Nanobody substitutions against a Bacteroidales dehydratase

The nanobody covered a largely hydrophobic surface of 3-hydroxyacyl-[acyl-carrier-protein] dehydratase from Bacteroidales, where loops met a strand and part of a helix. Nothing was tested in the laboratory: all structures and effects on binding were computed.

Target sequence: MELLNNFFTIKSVETAGESANYTVSLNAGHAIYKAHFPEMPVTPGVCIIQMAVELLSYQLEKKLNIQTIKNVKFLSVISPDETPEVGYSIQGVKEADGVVEAKVTVASGEKTFAKISLICKTA

Starting nanobody: EVQLVESGGGLVQAGGSLRLSCVASGIPHGLLYMAWYRQPPGNERDWVATILEDRIKYADSVKGRFTVSRDNAKNTLYLQMNSLEPEDTATYYCWDYMFLIWGQGTLVTVSS

Predicted complex (target, then binder):
Amino acid sequence: MELLNNFFTIKSVETAGESANYTVSLNAGHAIYKAHFPEMPVTPGVCIIQMAVELLSYQLEKKLNIQTIKNVKFLSVISPDETPEVGYSIQGVKEADGVVEAKVTVASGEKTFAKISLICKTA
Amino acid sequence: EVQLVESGGGLVQAGGSLRLSCVASGIPHGLLYMAWYRQPPGNERDWVATILEDRIKYADSVKGRFTVSRDNAKNTLYLQMNSLEPEDTATYYCWDYMFLIWGQGTLVTVSS
Repeated sequence: MELLNNFFTIKSVETAGESANYTVSLNAGHAIYKAHFPEMPVTPGVCIIQMAVELLSYQLEKKLNIQTIKNVKFLSVISPDETPEVGYSIQGVKEADGVVEAKVTVASGEKTFAKISLICKTA
Repeated sequence: EVQLVESGGGLVQAGGSLRLSCVASGIPHGLLYMAWYRQPPGNERDWVATILEDRIKYADSVKGRFTVSRDNAKNTLYLQMNSLEPEDTATYYCWDYMFLIWGQGTLVTVSS
């Protein structure tokens, strides 16, 4: 599944030491948001995770596939109506033997939406 | 692989009460955006209630009689059904908006 430049776009990237902090813009008009959301559209959990993988792939300039979601916590929903731009902080990137690990925090201001520990394989 | 498993259905007389459970397993859900639906025999699935973080909404037909709650330590969503009527007879399903999955359902039969 490729979400970059379809479901979301990268607005900015800021590096701070070993971290990369992405500001991404959500496409509220995407078909994913138009299905099965009677109160308000929310970003599905699988999309939140896939966006993290695609940003890590973008950062490393490598095609990545999810091998394992080591740990994930969803703390609050992300609605494009309330939070059209969201931050992805990618930290702790470790790459060895075709395996990439990273820790991702998804947030806007002081509100944290998700924390994800990823293990991916290079394609 | 995320799974939802409903339980607690059964036969109950009108005016009675039941509590349904929906246990989530697999990736931790947070139980952030979920719903209860029901399918009466021979009919389509009808919306019953939605929980979105701290907000809960109910269909008019169940307001005041049904209550949704959750226990995050047990990864369980509950539906407390009071003052049951024969029209509440249905298979009850939980639905997770974060992972777009249904449970298999639990049958509630309310006799007059």

Numbering ran sequentially along each chain, with no antibody scheme. Initially, Leu32 in the binder's CDR1 loop lay against target Phe74, Leu75, Ser76 and Val77. In CDR2, Glu53 hydrogen-bonded to target Ser76 and the Val77 backbone, while binder Arg55 and Lys57 formed salt bridges with target Glu39. In CDR3, Met98 and Phe99 met target Phe74. Each step modified the best design so far and was compared with it.

1. With p.Ile56Thr/p.Lys57Ala, predicted affinity rose. Binder position 57 gave up its salt bridge to target Glu39, and the small alanine settled against target Phe37. Binder Tyr97 shifted from target Phe37 and Pro38 to hydrogen-bond with His36 and the Val42 backbone, which may have outweighed the lost charge pair. Position 56 made no lasting contact in either form. Both substitutions were carried forward.

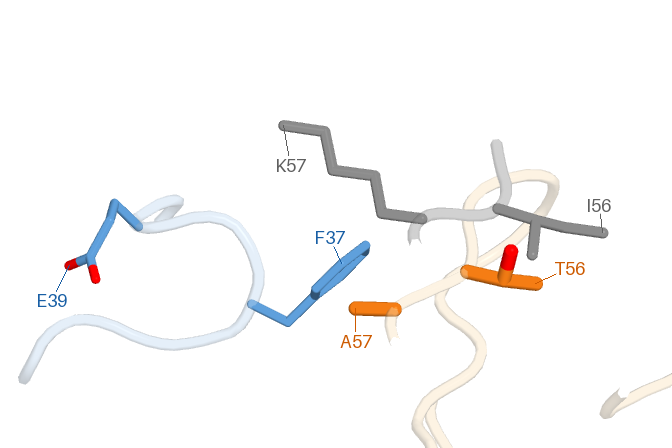
The p.Ile56Thr/p.Lys57Ala substitutions, with old side chains in gray, new ones in orange, and target Phe37 and Glu39 in blue. Dashes in these pictures mark polar contacts in a single prediction; only those that persist from model to model count as bonds in the text.

2. The predicted effect of p.His29Tyr/p.Gly30Arg was negative. Binder His29 had rested on target Lys73, whereas tyrosine only grazed Val72. The new arginine reached target Leu75, but binder Tyr97 lost its hydrogen bonds, a distant change that may have cancelled that gain. The pair was not kept.

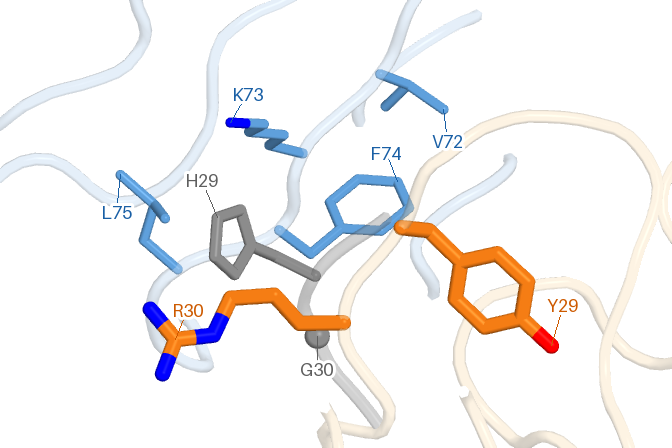
The p.His29Tyr/p.Gly30Arg substitutions beside target Val72, Lys73, Phe74 and Leu75.

3. After p.Pro28Lys/p.His29Ile/p.Thr56Tyr/p.Leu100Thr, predicted affinity was essentially unchanged. Binder positions 29 and 100 loosened their packing against target Lys73 and Val46, respectively, while binder position 28 stayed peripheral and 56 stayed out of contact. The weakened contacts appeared dispensable in this combination, but the best design so far was retained.

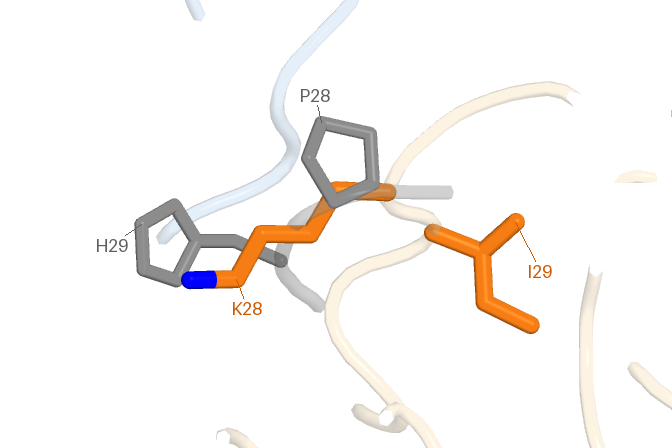
The p.Pro28Lys/p.His29Ile substitutions, with the old binder overlaid on the new pose and no target residue near enough to draw.

4. The combination p.Pro28Trp/p.His29Tyr/p.Tyr97Leu was expected to reduce affinity. Binder Tyr97 had packed against target His36, Val42 and Pro44 while also forming hydrogen bonds. Leucine, which has no hydroxyl, lay against target Phe37 instead. Contacts at binder positions 28 and 29 changed little, so leaving that patch was a plausible cost. The variant was dropped.

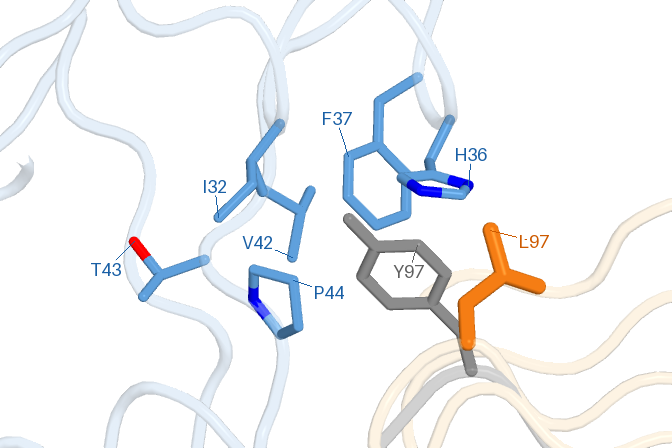
The p.Tyr97Leu substitution near target His36, Phe37, Val42 and Pro44.

5. With p.His29Gly/p.Leu32Ser/p.Thr56Arg/p.Leu100Met, predicted affinity fell sharply. Binder Leu32 had covered the target stretch from Phe74 to Val77, and the small, polar serine held none of it. Glycine also surrendered the packing against target Lys73, although methionine reached Pro44 as well as Val46. Lost hydrophobic coverage by CDR1 probably dominated, and the set was discarded.

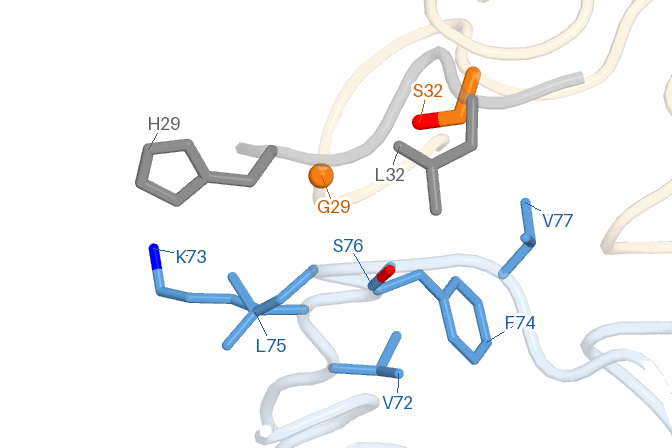
The p.His29Gly/p.Leu32Ser substitutions along the target stretch from Val72 to Val77.

6. For p.Leu32Thr/p.Glu53Trp/p.Ala57Val, the predicted effect was strongly negative. No reliable binding arrangement emerged, so the new contacts were unknown. Threonine offered less nonpolar surface than leucine, and tryptophan lacked the carboxylate that had suited target Ser76 and the Val77 backbone. Either could have contributed, and nothing was kept.

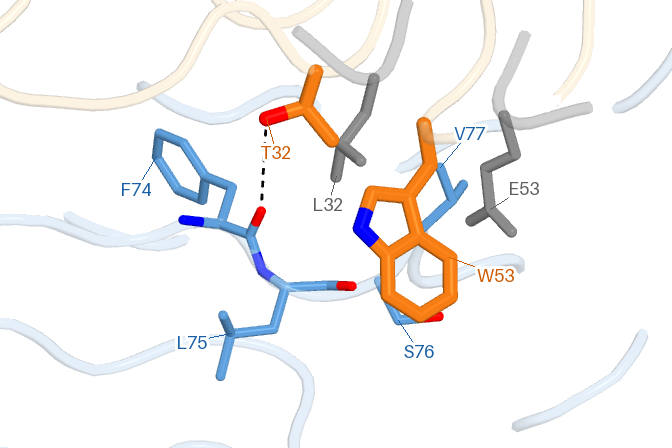
The p.Leu32Thr/p.Glu53Trp substitutions with target Phe74, Leu75, Ser76 and Val77.

7. Introducing p.His29Tyr/p.Ala57Arg/p.Tyr97His lowered predicted affinity. Arginine restored a salt bridge to target Glu39, but binder His97 merely brushed target Pro44, losing the tyrosine's interactions with His36 and Val42. Binder Tyr29 also sat loosely. The recovered charge pair apparently could not repay these losses, and the variant was set aside.

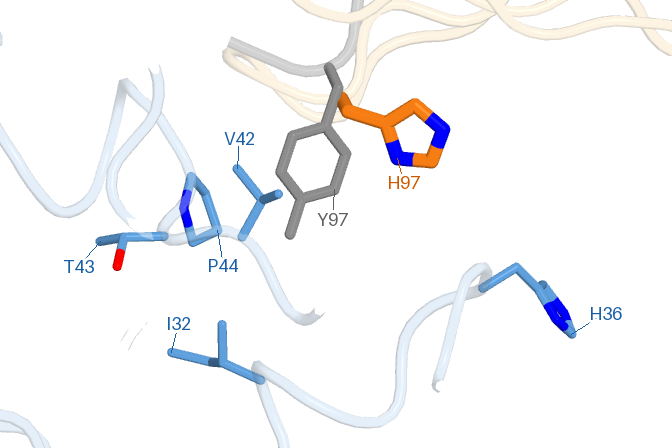
The p.Tyr97His substitution near target His36, Val42 and Pro44.

8. The set p.Leu52Met/p.Glu53Tyr/p.Arg55Met/p.Ala57Trp was expected to reduce affinity greatly. The nanobody could not be placed with confidence. Previously, binder Leu52 had nestled against target Met40, Val42 and Val77, with binder Glu53 hydrogen-bonding alongside. Removing that carboxylate and crowding CDR2 with aromatic rings may have spoiled the fit. The set was rejected.

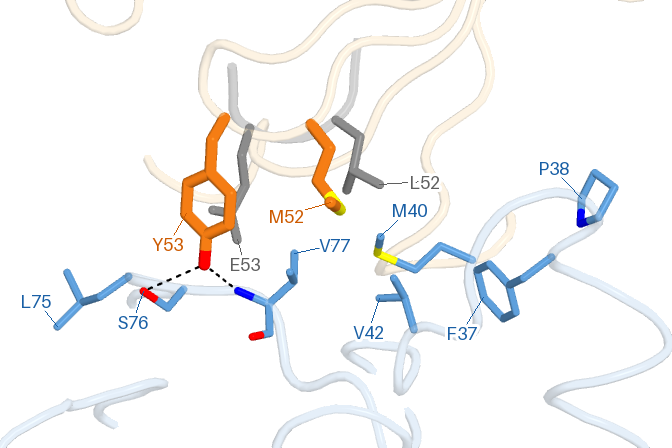
The p.Leu52Met/p.Glu53Tyr substitutions with target Met40, Val42, Ser76 and Val77.

9. Following p.Pro28Met/p.Gly30Glu/p.Arg55Phe, predicted affinity fell. The methionine and glutamate only skimmed the target strand around Lys73, and no salt bridge formed there. Phenylalanine lost the arginine's faint contact with target Pro38 and Met40. These marginal changes did not clearly explain the result, and none was retained.

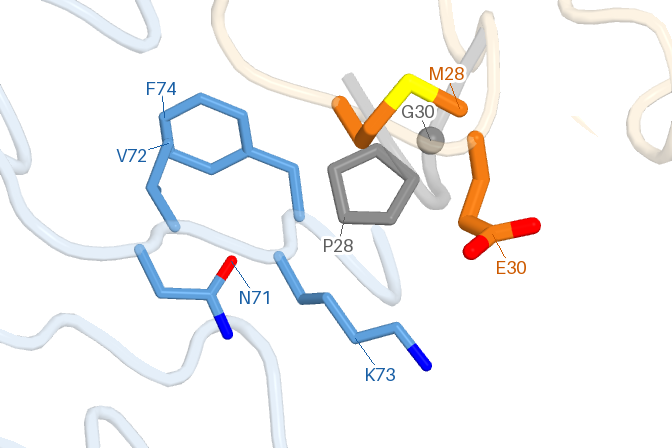
The p.Pro28Met/p.Gly30Glu substitutions beside target Asn71, Val72, Lys73 and Phe74.

10. The predicted effect of p.His29Tyr/p.Gly30Arg/p.Leu52Met/p.Tyr97Leu was positive. Binder Tyr29 spanned target Lys73 and Leu75, while binder Arg30 lay against that same leucine and hydrogen-bonded to its backbone. Methionine kept contact with target Met40 and Val77 but released Val42. Binder Leu97 lost the tyrosine's hydrogen bonds yet, unlike in step 4, stayed on target Val42 and Pro44. Each substitution had appeared in an unfavorable variant, suggesting that their value depended on their partners. All four were carried forward.

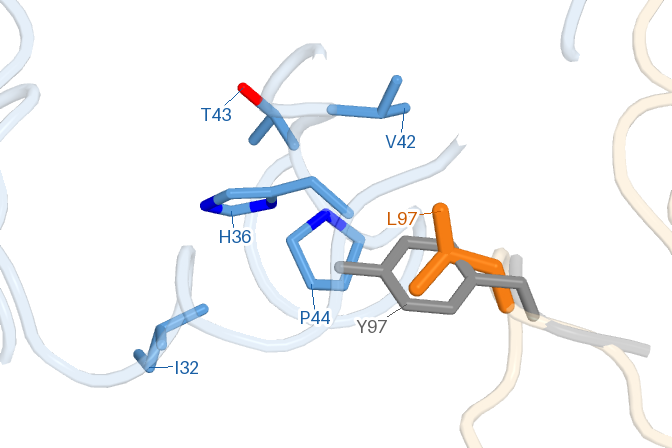
The p.Tyr97Leu substitution with target His36, Val42, Thr43 and Pro44.

11. The combination p.Pro28Trp/p.Met98Glu/p.Phe99Trp was expected to enhance affinity. Where binder Phe99 had engaged only target Phe74, the larger indole also reached Ile49, Ile69 and Val72, probably filling this hydrophobic patch better. Binder Glu98 preserved the backbone hydrogen bonds to target Gly45 and Val46 and added a side-chain bond to the Gly45 backbone. Binder Trp28 lost the proline's contact with target Val72. All three were adopted.

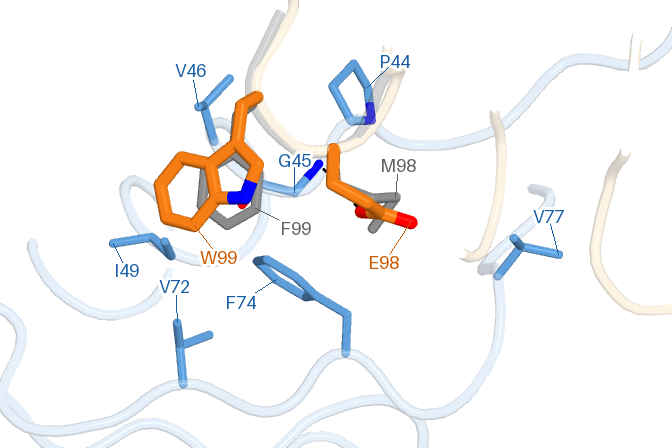
The p.Met98Glu/p.Phe99Trp substitutions among target Gly45, Val46, Ile49, Val72 and Phe74.

12. With p.Ile27Phe/p.Leu32Ile/p.Glu98Lys/p.Trp99Arg, predicted affinity dropped steeply. The modelled complex was too uncertain to interpret. In the earlier arrangement, arginine would have brought charge into the tryptophan's nonpolar patch, and lysine's side chain could not have accepted a hydrogen bond from target Gly45. Isoleucine's different branching may also have disturbed packing at binder position 32. The variant was abandoned.

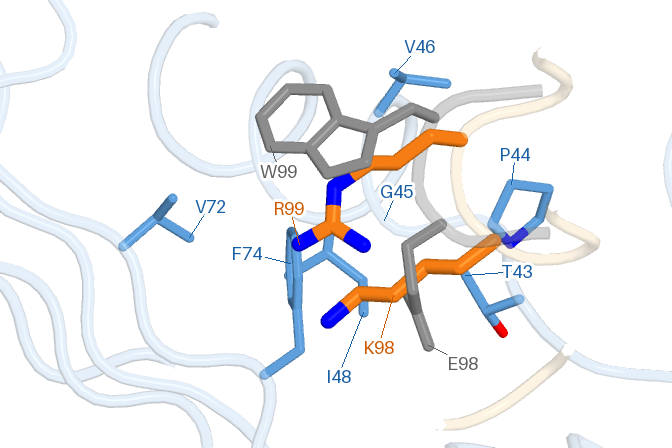
The p.Glu98Lys/p.Trp99Arg substitutions overlaid on the earlier design's pose, near target Gly45, Val46, Val72 and Phe74.

13. The set p.Leu32Arg/p.Tyr33Asp/p.Arg55Asn/p.Glu98Lys had a strongly negative predicted effect. Again, no dependable placement was found. Binder Tyr33 had leaned on target Val42 and hydrogen-bonded to the Phe37 backbone. Introducing charges at binder positions 32 and 33 while reversing that at 98 plausibly undermined both CDR1 and CDR3. None was kept.

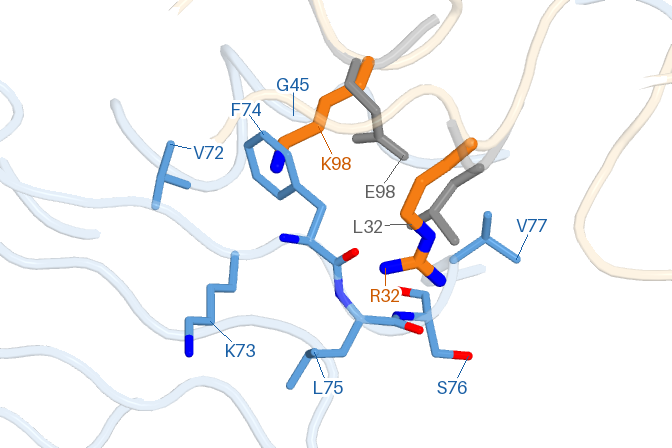
The p.Leu32Arg/p.Glu98Lys substitutions overlaid on the earlier design's pose, near target Gly45 and Val72 through Val77.

14. After p.Met52Val/p.Trp99Phe, predicted affinity fell by a wide margin. Valine still met target Met40 and Val77, but phenylalanine held only Val72 and Phe74, releasing Ile49 and Ile69. Binder Arg30 and Leu100 also lost packing against target Leu75 and Pro44, respectively. This supported a role for the larger ring, although a cost from valine could not be excluded. The pair was dropped.

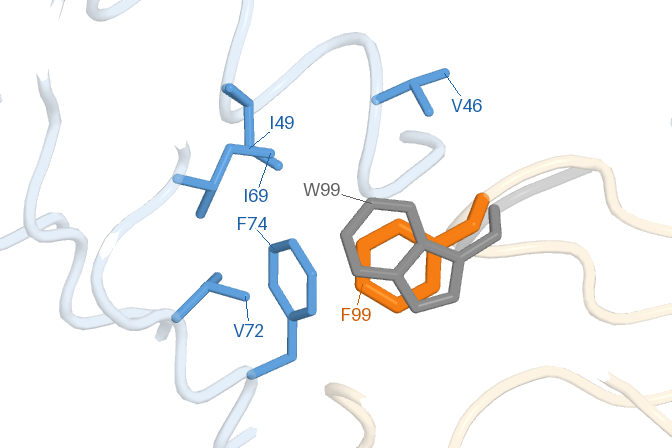
The p.Trp99Phe substitution among target Val46, Ile49, Ile69, Val72 and Phe74.

15. Introducing p.Tyr29Phe/p.Arg30Leu/p.Leu32Arg was expected to reduce affinity severely. Binder Arg32 hydrogen-bonded to the backbone of target Phe74 and Leu75 but no longer covered Ser76 and Val77. Binder positions 29 and 30 largely disengaged, and binder Glu53 lost its bond to target Ser76. The new contacts seemed a poor exchange for this network, and the variant was discarded.

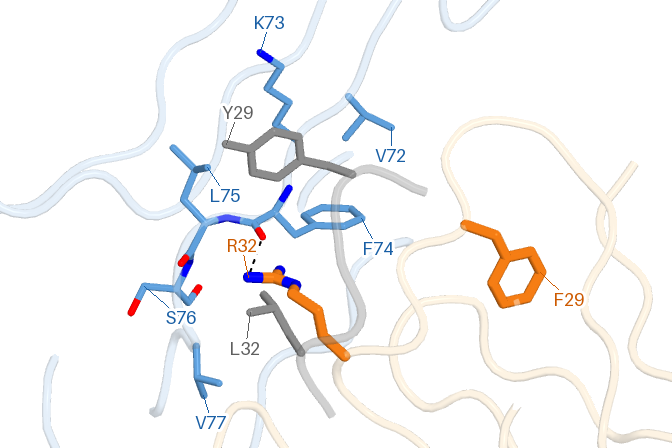
The p.Tyr29Phe/p.Leu32Arg substitutions along target Val72 through Val77.

16. For p.Arg30Ser/p.Tyr33His/p.Leu97Lys, the predicted effect was large and negative. The shorter serine and histidine lost hydrogen bonds to the target backbone at Leu75 and Phe37, respectively. Lysine left target His36, Val42 and Pro44 for Phe37, perhaps because its charge did not suit that mostly nonpolar patch. The set was not adopted.

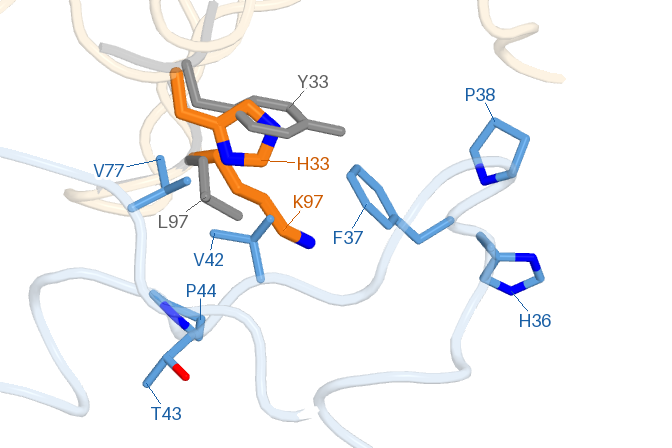
The p.Tyr33His/p.Leu97Lys substitutions near target His36, Phe37, Val42 and Pro44.

The best design overall came from step 11 and combined the substitutions of steps 1, 10 and 11. It had a confidently modelled interface and was predicted to bind far better than the starting nanobody.

Final nanobody: EVQLVESGGGLVQAGGSLRLSCVASGIWYRLLYMAWYRQPPGNERDWVATIMEDRTAYADSVKGRFTVSRDNAKNTLYLQMNSLEPEDTATYYCWDLEWLIWGQGTLVTVSS

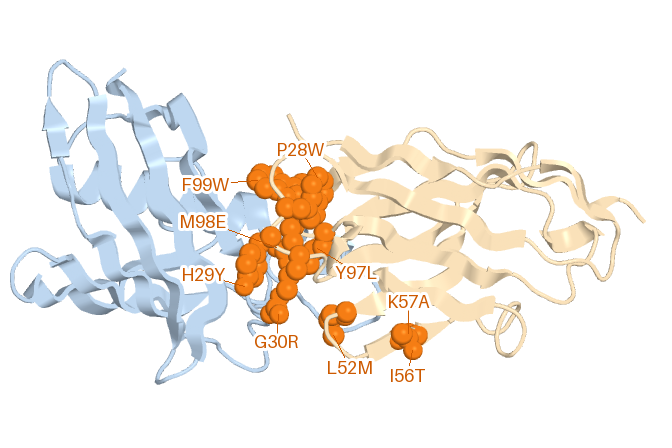
The whole final complex, with the target in pale blue, the binder in pale orange, and side chains that differ from the start as orange spheres.

Because substitutions always came in groups, preferences at individual positions remained inferences. The predictions favored hydrophobic packing around target Phe74, with binder Leu32 covering the stretch to target Val77 and binder Trp99 extending to target Ile49 and Ile69. They also favored uncharged side chains that stayed on the neighboring loop, such as binder Met52 against target Met40 and binder Leu97 or Tyr97 against target Val42 and Pro44. Around this core, the preferred hydrogen bonds went mainly to the target backbone, from binder Arg30, Tyr33, Glu53 and Glu98. Binder Tyr29 and Arg30 were favored when both engaged target Leu75, and a small Ala57 sufficed on the binder, with no salt bridge to target Glu39. The predictions argued against combinations that replaced binder Leu32, put aromatic bulk at 53, shortened Tyr33 or Trp99, or brought positive charge to positions 97 through 99.